Interviewer: The target is a condensin complex subunit 1 C-terminal domain-containing protein from Araneus ventricosus: MTITLFVLASRDTNIIVRKQIIQSLTNILETYPDNPKAQECWLKCVFPLVQDPENTVQAKVLGVVEEKFLQNMLSDRNEEREALFLLLEKLAHGEYLPYQRYLRKAFKCWQNEKKLK

The starting nanobody, numbered sequentially along its chain, is: QVQLQESGGGLVQPGGSLRLSCSASGSTSLIVSIGWYRQALGKQRELVANIYRSGSIYYIDSVKGRFTISRDNAKNMVYLQMNSLKPEDTAVYFCNAQHLETSPGLQLADYWGQGTQVTVSS

Predicted structure:
């Protein structure tokens, strides 16, 4: 299965398909957090959907982004904190550098929902 | 906050070698990557070499095989060994760190050193 097919599913007009691909790629990343392809698929297909125009899709993405970034940063488990830093490495340079804007978008949404203290 | 200080620049002949050093201080445990950019006169700053928190390393094609980036975590030092230097390597070299900022919110921020001049000339 190529990343192109995952990108297409993440842009499907059917919100059920978009939600299914969000959950599937998040589960894969959780199972294989060190795998570069799992990281790429998630960043390319899931992360941009923080801007999805459909509110329930956007809410689902914000939930998994909160897990991967905010909750993992605060985790007592070293493996969860290191999984966060592996995603951050991809965002730091190269192809996924522009994707940092999605993290800023998620933070803005968390502030509006008063999830940040 | 992270503070970066470079050293080791200078004037060398083509084929010569230099070793650049970058000292990092402050909240270094939140550094995602640290590395080197260079800026030649009249050109845009370009990434040269980078070492990530995980230990992964990146080089631009024009320096592969000639430059080696390494780090000493105990000393919070990053080094760039530059061998077989060419005139086109002449530039100001900047140490850069990508650092996780946790207030306000989560974001990556760039920290830069002052730069060190490397000149390769006969």
């Amino acid at each position: 299965m190529t990343i192109t097919l995952f990108v297409l599913a993440s842009r499907d007009t059917n919100i059920i398909v978009r939600k299914q691909i969000i959950q599937s790629l998040t589960n894969i990343l959780e199972t294989y957090p060190d795998n570069p392809k799992a990281q790429e698929c998630w960043l390319k297909c899931v992360f941009p959907l923080v801007q999805d125009p459909e509110n329930t899709v956007q809410a689902k993405v914000l939930g998994v982004v909160e897990e991967k970034f905010l909750q993992n940063m605060l985790s007592d488990r070293n493996e969860e904190r290191e999984a966060l830093f592996l995603l951050l490495e991809k965002l730091a340079h190269g192809e996924y550098l522009p994707y940092q804007r999605y993290l800023r978008k998620a933070f803005k949404c968390w502030q509006n929902e008063k999830k940040l203290k | 906050q992270v503070q970066l200080q470079e050293s080791g620049g200078g004037l060398v002949q083509p084929g010569g070698s230099l070793r650049l050093s970058c000292s990092a201080s402050g909240s270094t445990s939140l550094i995602v990557s640290i590395g080197w950019y260079r800026q030649a006169l009249g050109k845009q700053r370009e990434l040269v070499a980078n070492i990530y928190r995980s230990g992964s390393i990146y080089y631009i094609d024009s320096v592969k095989g000639r430059f080696t980036i390494s780090r000493d975590n105990a000393k919070n030092m990053v080094y760039l060994q530059m061998n077989s230097l060419k005139p086109e390597d002449t530039a100001v070299y900047f140490c850069n760190a990508q650092h996780l900022e946790t207030s306000p919110g989560l974001q990556l921020a760039d920290y830069w050193g002052q730069g060190t001049q490397v000149t390769v000339s006969s």

How does it sit?

Designer: Every structure and binding effect here is computed, not measured. The nanobody covers a largely helical surface. Its CDR3 leucines meet a hydrophobic stretch including target Phe69, Met73, Phe85 and Leu88. In CDR2, Arg53 forms a salt bridge with target Glu82, and Ser54 hydrogen-bonds to target Glu89. Framework Tyr37 and Leu47 meet target His93.

Interviewer: What does T28I/S56R do?

Designer: Neither Thr28 in CDR1 nor Ser56 in CDR2 has a steady target contact. The pair is predicted to be harmless, and the starting design remains the current lead. Ile28 stays clear, Arg56 grazes target Glu89, and binder Tyr52 picks up target His93. Both substitutions seem too peripheral to matter.

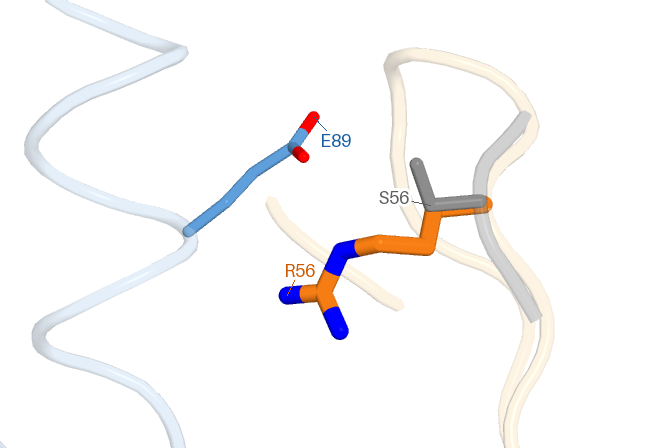
S56R beside target Glu89, with the old side chain gray, the new one orange and target residues blue. Throughout, dashed lines are the polar contacts of just the one model drawn; the description keeps to bonds found in a majority of the models.

Interviewer: And S54P/Q98F?

Designer: Ser54 hydrogen-bonds to target Glu89 through backbone and side chain. Gln98, in CDR3, rests on target Ala92 and bonds to its backbone. Predicted affinity falls sharply, and no reliable pose emerges. Proline lacks both serine's hydroxyl and its backbone NH, a plausible cause, though Phe98 may contribute.

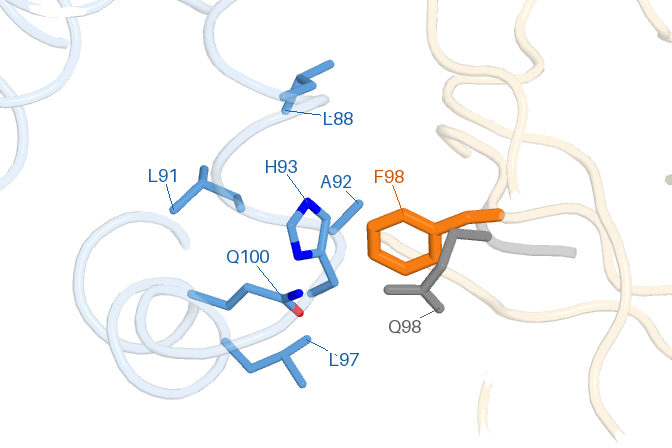
Q98F with target Leu88, Ala92, His93 and Leu97.

Interviewer: How about V32L/L100I?

Designer: Val32, in CDR1, contacts target Phe85, Leu88 and Glu89, while Leu100, in CDR3, shares the first two. The design ranks far lower. Leu32 loses Phe85, and although Ile100 adds target Met73, the framework contacts with His93 and Arg53's backbone bond to Glu89 disappear. Shape seems to matter here as well as hydrophobicity.

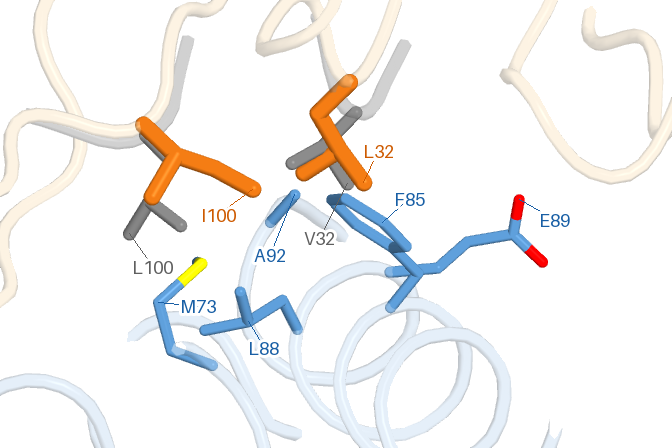
V32L/L100I with target Met73, Phe85, Leu88 and Glu89.

Interviewer: What about S33Y/L108H?

Designer: Ser33, in CDR1, brushes target Ala92 and His93. Leu108, in CDR3, nestles among target Leu88, Leu91, Ala92 and Gln100. The predicted effect is strongly negative, with no dependable placement. Tyrosine could crowd the interface, or polar histidine could suit that greasy site poorly.

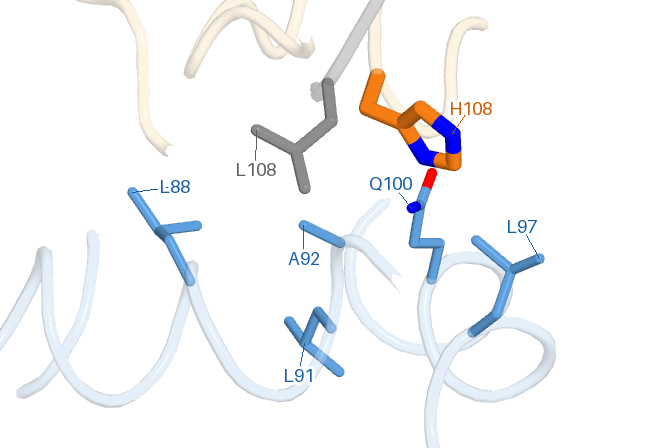
L108H laid onto the earlier pose, with target Leu88, Leu91, Ala92 and Gln100.

Interviewer: And L30S/S54T?

Designer: Leu30, in CDR1, only skims target Phe85, while Ser54 holds Glu89. This is predicted to be very harmful, and the pose becomes uncertain. Threonine keeps a hydroxyl, but its methyl may disturb the bonding geometry. Leu30 could also be supporting its own loop.

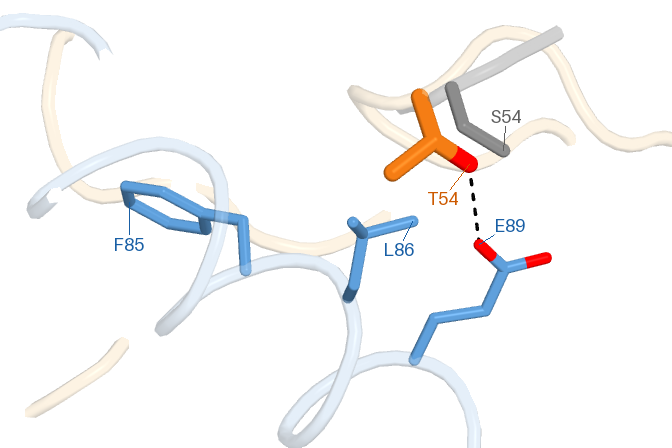
S54T with target Phe85, Leu86 and Glu89.

Interviewer: What happens with Q98G/L106M?

Designer: Gln98 bonds to target Ala92, and Leu106, in CDR3, lies against target Phe69, Met73 and Leu103. Predicted affinity falls. Met106 keeps those partners, whereas Gly98 has no steady contact, so the missing side chain is the likelier cause.

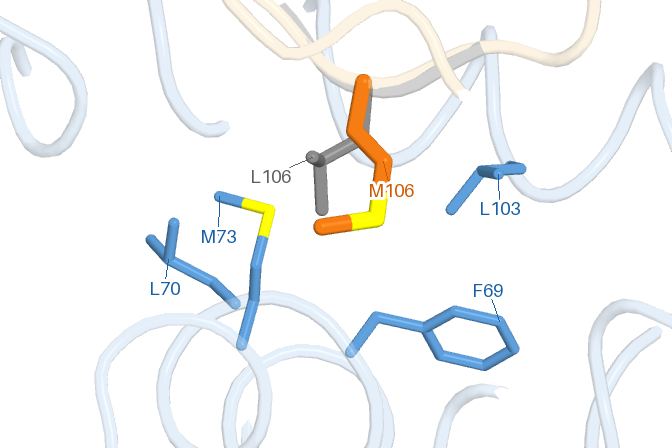
L106M with target Phe69, Leu70, Met73 and Leu103.

Interviewer: And L30I/V32I?

Designer: Leu30 sits at the edge of target Phe85, and Val32 spans Phe85, Leu88 and Glu89. The design ranks lower. Ile32 keeps those contacts, but Ile30 loses touch and binder Leu100 comes off Phe85. An extra carbon at 32 may crowd that neighbor.

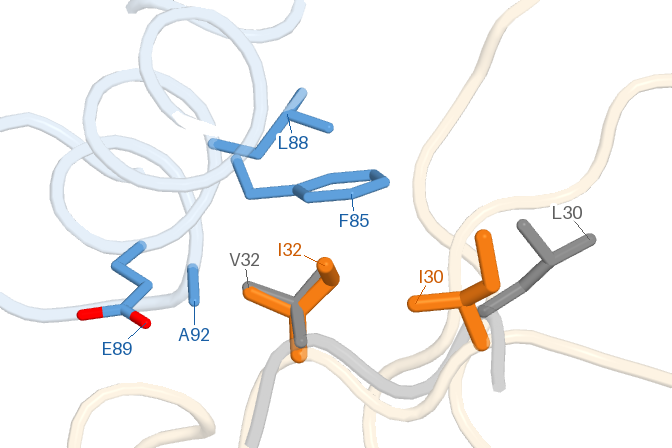
L30I/V32I with target Phe85, Leu88, Glu89 and Ala92.

Interviewer: What does Q98Y/L106K do?

Designer: It replaces the glutamine on target Ala92 and the leucine on target Phe69, Met73 and Leu103. Predicted affinity falls steeply. Tyr98 contacts Ala92 and His93, but Lys106 finds no steady partner. Binder Pro104 and Gln107 gain contacts, while Leu108 loses Ala92 and Arg53 its backbone bond. Charge probably suits the hydrophobic patch badly.

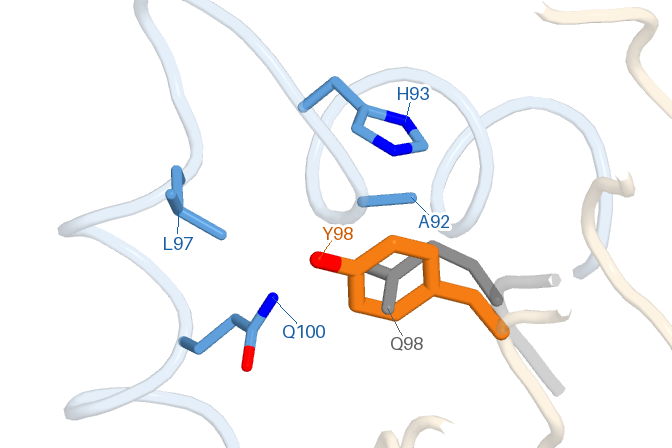
Q98Y with target Ala92, His93, Leu97 and Gln100.

Interviewer: How does V32A/L106E fare?

Designer: Val32 covers target Phe85, Leu88 and Glu89, and Leu106 occupies the Phe69 patch. The predicted effect is heavily negative, leaving no trustworthy pose. Alanine may leave a gap, and burying glutamate would mean stripping away its water without a compensating partner.

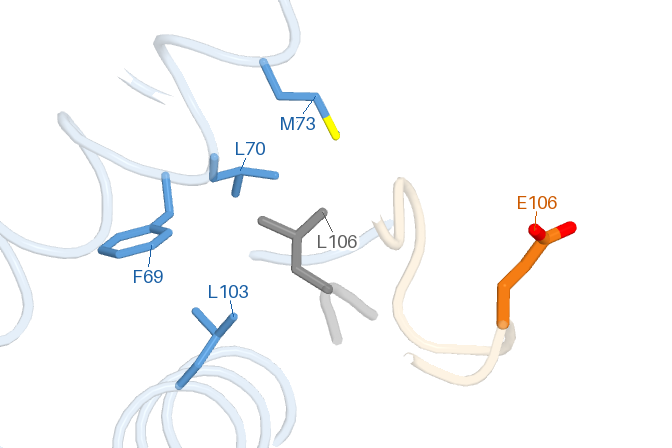
L106E laid onto the earlier pose, with target Phe69, Met73 and Leu103.

Interviewer: And S29A/L100G?

Designer: Ser29, in CDR1, grazes target Phe85, while Leu100 presses against Phe85 and Leu88. This ranks much lower. Neither replacement has a steady contact. Binder Leu30 and Tyr52 gain contacts, but the framework releases target His93 and Arg53 loses its backbone bond. Removing leucine probably lets the interface shift.

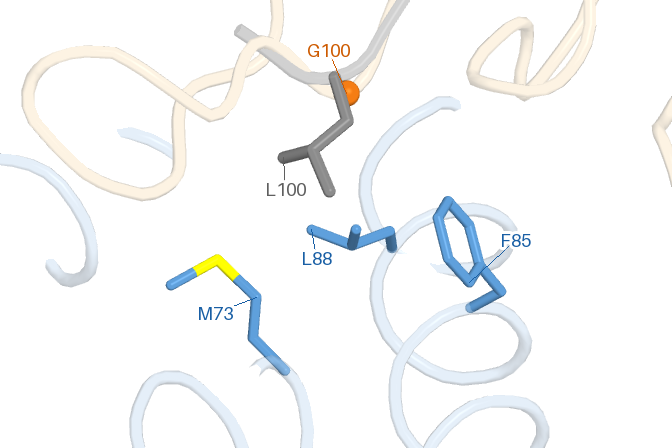
L100G with target Met73, Phe85 and Leu88.

Interviewer: What about S54T/L108N?

Designer: Ser54 bonds to target Glu89, and Leu108 fills the site beside target Leu88 and Leu91. The pair is predicted to be severely harmful, with no convincing pose. Both positions have featured in earlier large drops, never alone. Asparagine's amide seems ill suited to those leucines, but threonine remains suspect too.

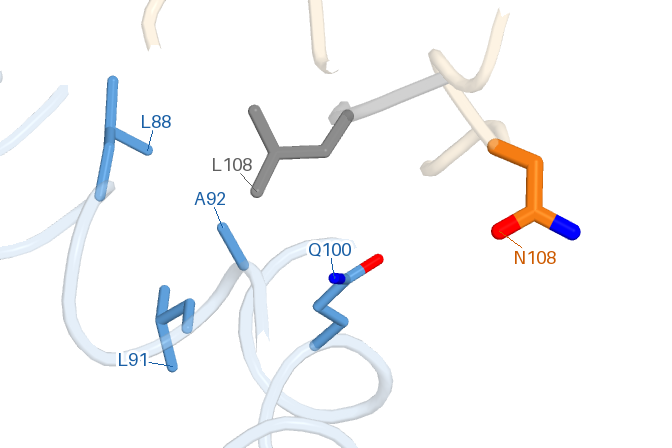
L108N laid onto the earlier pose, with target Leu88, Leu91, Ala92 and Gln100.

Interviewer: And S33T/Y52L?

Designer: Ser33 lightly touches target Ala92 and His93, and Tyr52, in CDR2, leans on target Glu89. Predicted affinity rises, making this the current lead. Thr33 and Val32 now pack against Ala92, and Leu52 against Glu89 and His93. Binder Asn50 hydrogen-bonds to His93, replacing the Tyr37 and Leu47 contacts, while Gln98 loses its hydrogen bond. An added methyl and a smaller residue at 52 may allow a closer fit, though their contributions can't be separated.

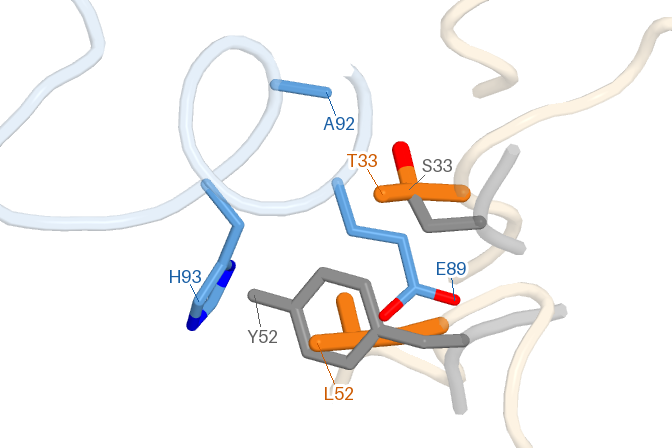
S33T/Y52L with target Glu89, Ala92 and His93.

Interviewer: On that lead, what does L100K/Q107A do?

Designer: Leu100 now contacts target Met73, Phe85 and Leu88, and Gln107, in CDR3, rests on target Arg104. The design ranks far lower and has no reliable pose. Lysine's charge among hydrophobic residues is the likely problem, though shortening Gln107 may add to it.

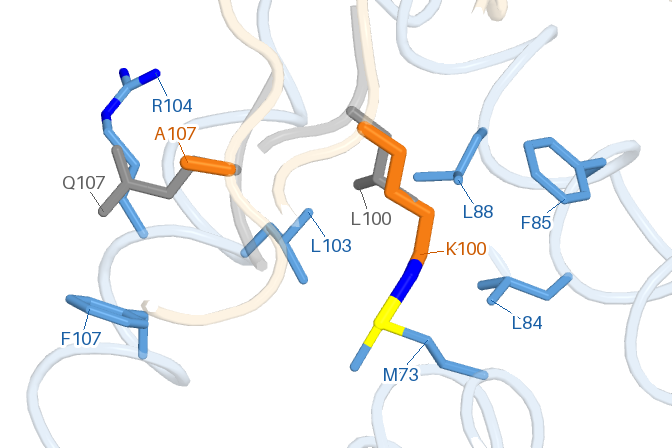
L100K/Q107A with target Met73, Phe85, Leu88 and Arg104.

Interviewer: And Q98E/P104I?

Designer: Gln98 lies on target Ala92, and Pro104, in CDR3, on target Phe107. The predicted effect is negative. Glu98 retains Ala92, but Ile104 only brushes Phe107. Losing proline may loosen the loop, and the new charge may be unwelcome beside alanine.

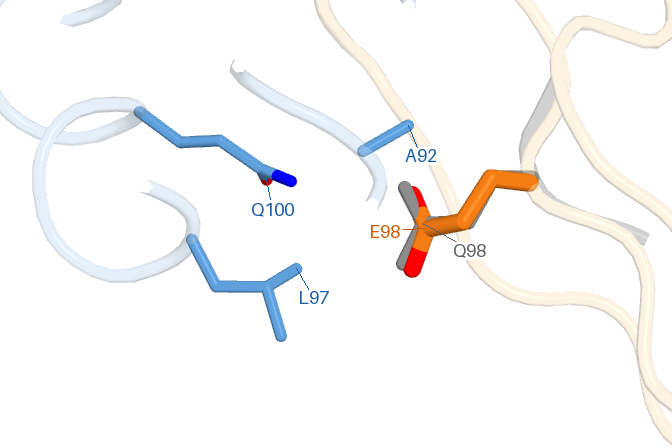
Q98E with target Ala92, Leu97 and Gln100.

Interviewer: How about V32N/Q98Y?

Designer: Val32 now touches target Phe85, Leu88, Glu89 and Ala92, the last shared with Gln98. Predicted affinity falls a long way, and the placement is uncertain. Asparagine puts a polar group into a largely nonpolar site, which could explain it, but tyrosine's part isn't isolated.

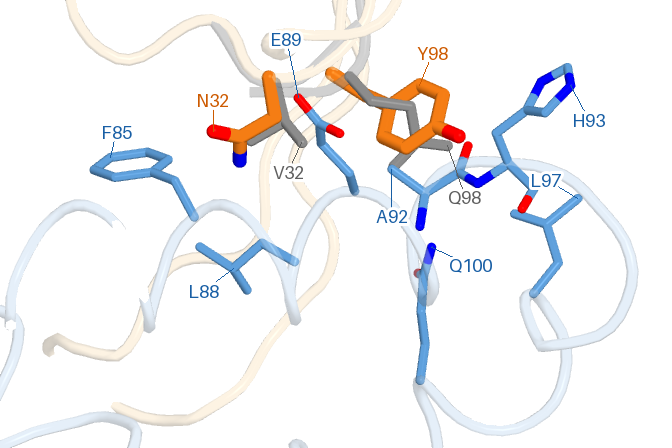
V32N/Q98Y laid onto the earlier pose, with target Phe85, Leu88, Glu89 and Ala92.

Interviewer: And Q98Y/L106P?

Designer: Gln98 contacts target Ala92, and Leu106 now meets target Phe69, Leu70 and Met73. This is predicted to be helpful and becomes the current lead. Tyr98 adds target Leu97, and Pro106 keeps leucine's partners while adding target Trp110. Binder Thr102 gains Met73 and Pro104 gains Leu116, although Leu100, Gln107 and Leu108 each give up a contact. Proline may stiffen the loop while staying nonpolar. Tyrosine's earlier drops therefore probably owe much to Lys106 and Asn32, though neither substitution here can take sole credit.

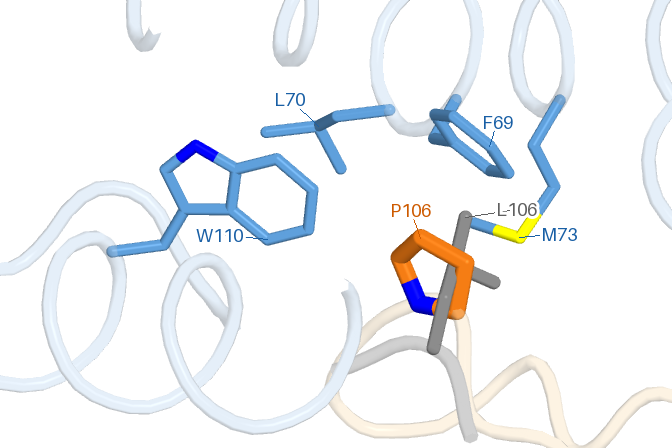
L106P with target Phe69, Leu70, Met73 and Trp110.

Interviewer: What does L52F/G105P do to that?

Designer: Leu52 packs against target Glu89 and His93, while Gly105, in CDR3, skims target Met73, Phe107 and Leu116. The design ranks lower. Phe52 keeps both partners, but binder Asn50 stops packing on His93. Pro105 takes Met73, while Thr102 and Pro104 lose their recent gains, despite new contacts from Tyr98, Leu100 and Gln107. The ring at 52 may be too bulky, or the turn may need glycine's flexibility.

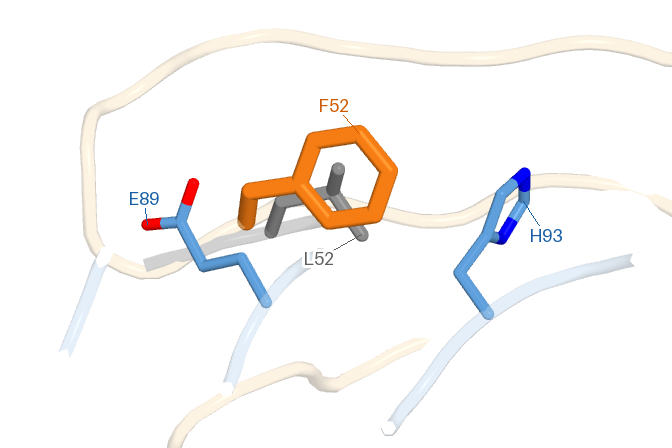
L52F with target Glu89 and His93.

Interviewer: Which design is best overall?

Designer: The one carrying S33T/Y52L/Q98Y/L106P, which ranks far higher than the start and has a confidently predicted interface: QVQLQESGGGLVQPGGSLRLSCSASGSTSLIVTIGWYRQALGKQRELVANILRSGSIYYIDSVKGRFTISRDNAKNMVYLQMNSLKPEDTAVYFCNAYHLETSPGPQLADYWGQGTQVTVSS

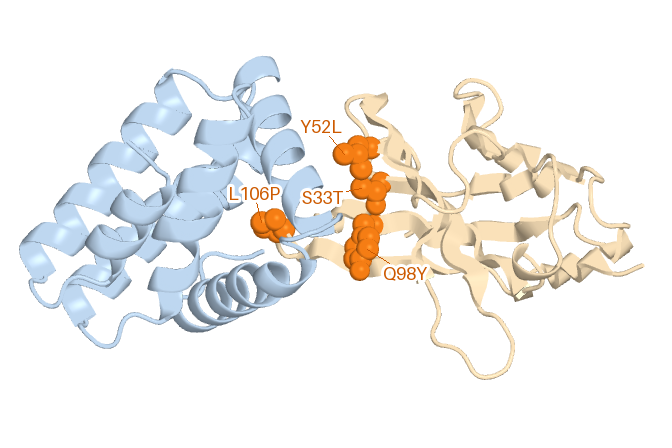
The final complex, target pale blue and binder pale orange, with side chains that differ from the start as orange spheres.

Interviewer: So what does this target want?

Designer: The predictions favor well-fitted hydrophobic side chains: binder Val32 and Leu100 over target Phe85 and Leu88, Leu108 beside target Leu91, Pro104 on target Phe107, and Pro106 against target Phe69, Leu70, Met73 and Trp110. Around target Ala92, His93 and Leu97, they favor compact Thr33 and Leu52, hydrogen-bonding Asn50 and, alongside Pro106, aromatic Tyr98. Target Glu82 and Glu89 call for the binder's positively charged Arg53 and small, hydrogen-bonding Ser54.

Since substitutions come in pairs, the cautions are inferences. The predictions argue against charged or polar groups at binder positions 32, 100, 106 and 108, stripping the side chain from 98 or 100, and replacing Ser54 or Gly105. Even modest hydrophobic swaps at 32 and 100 look risky.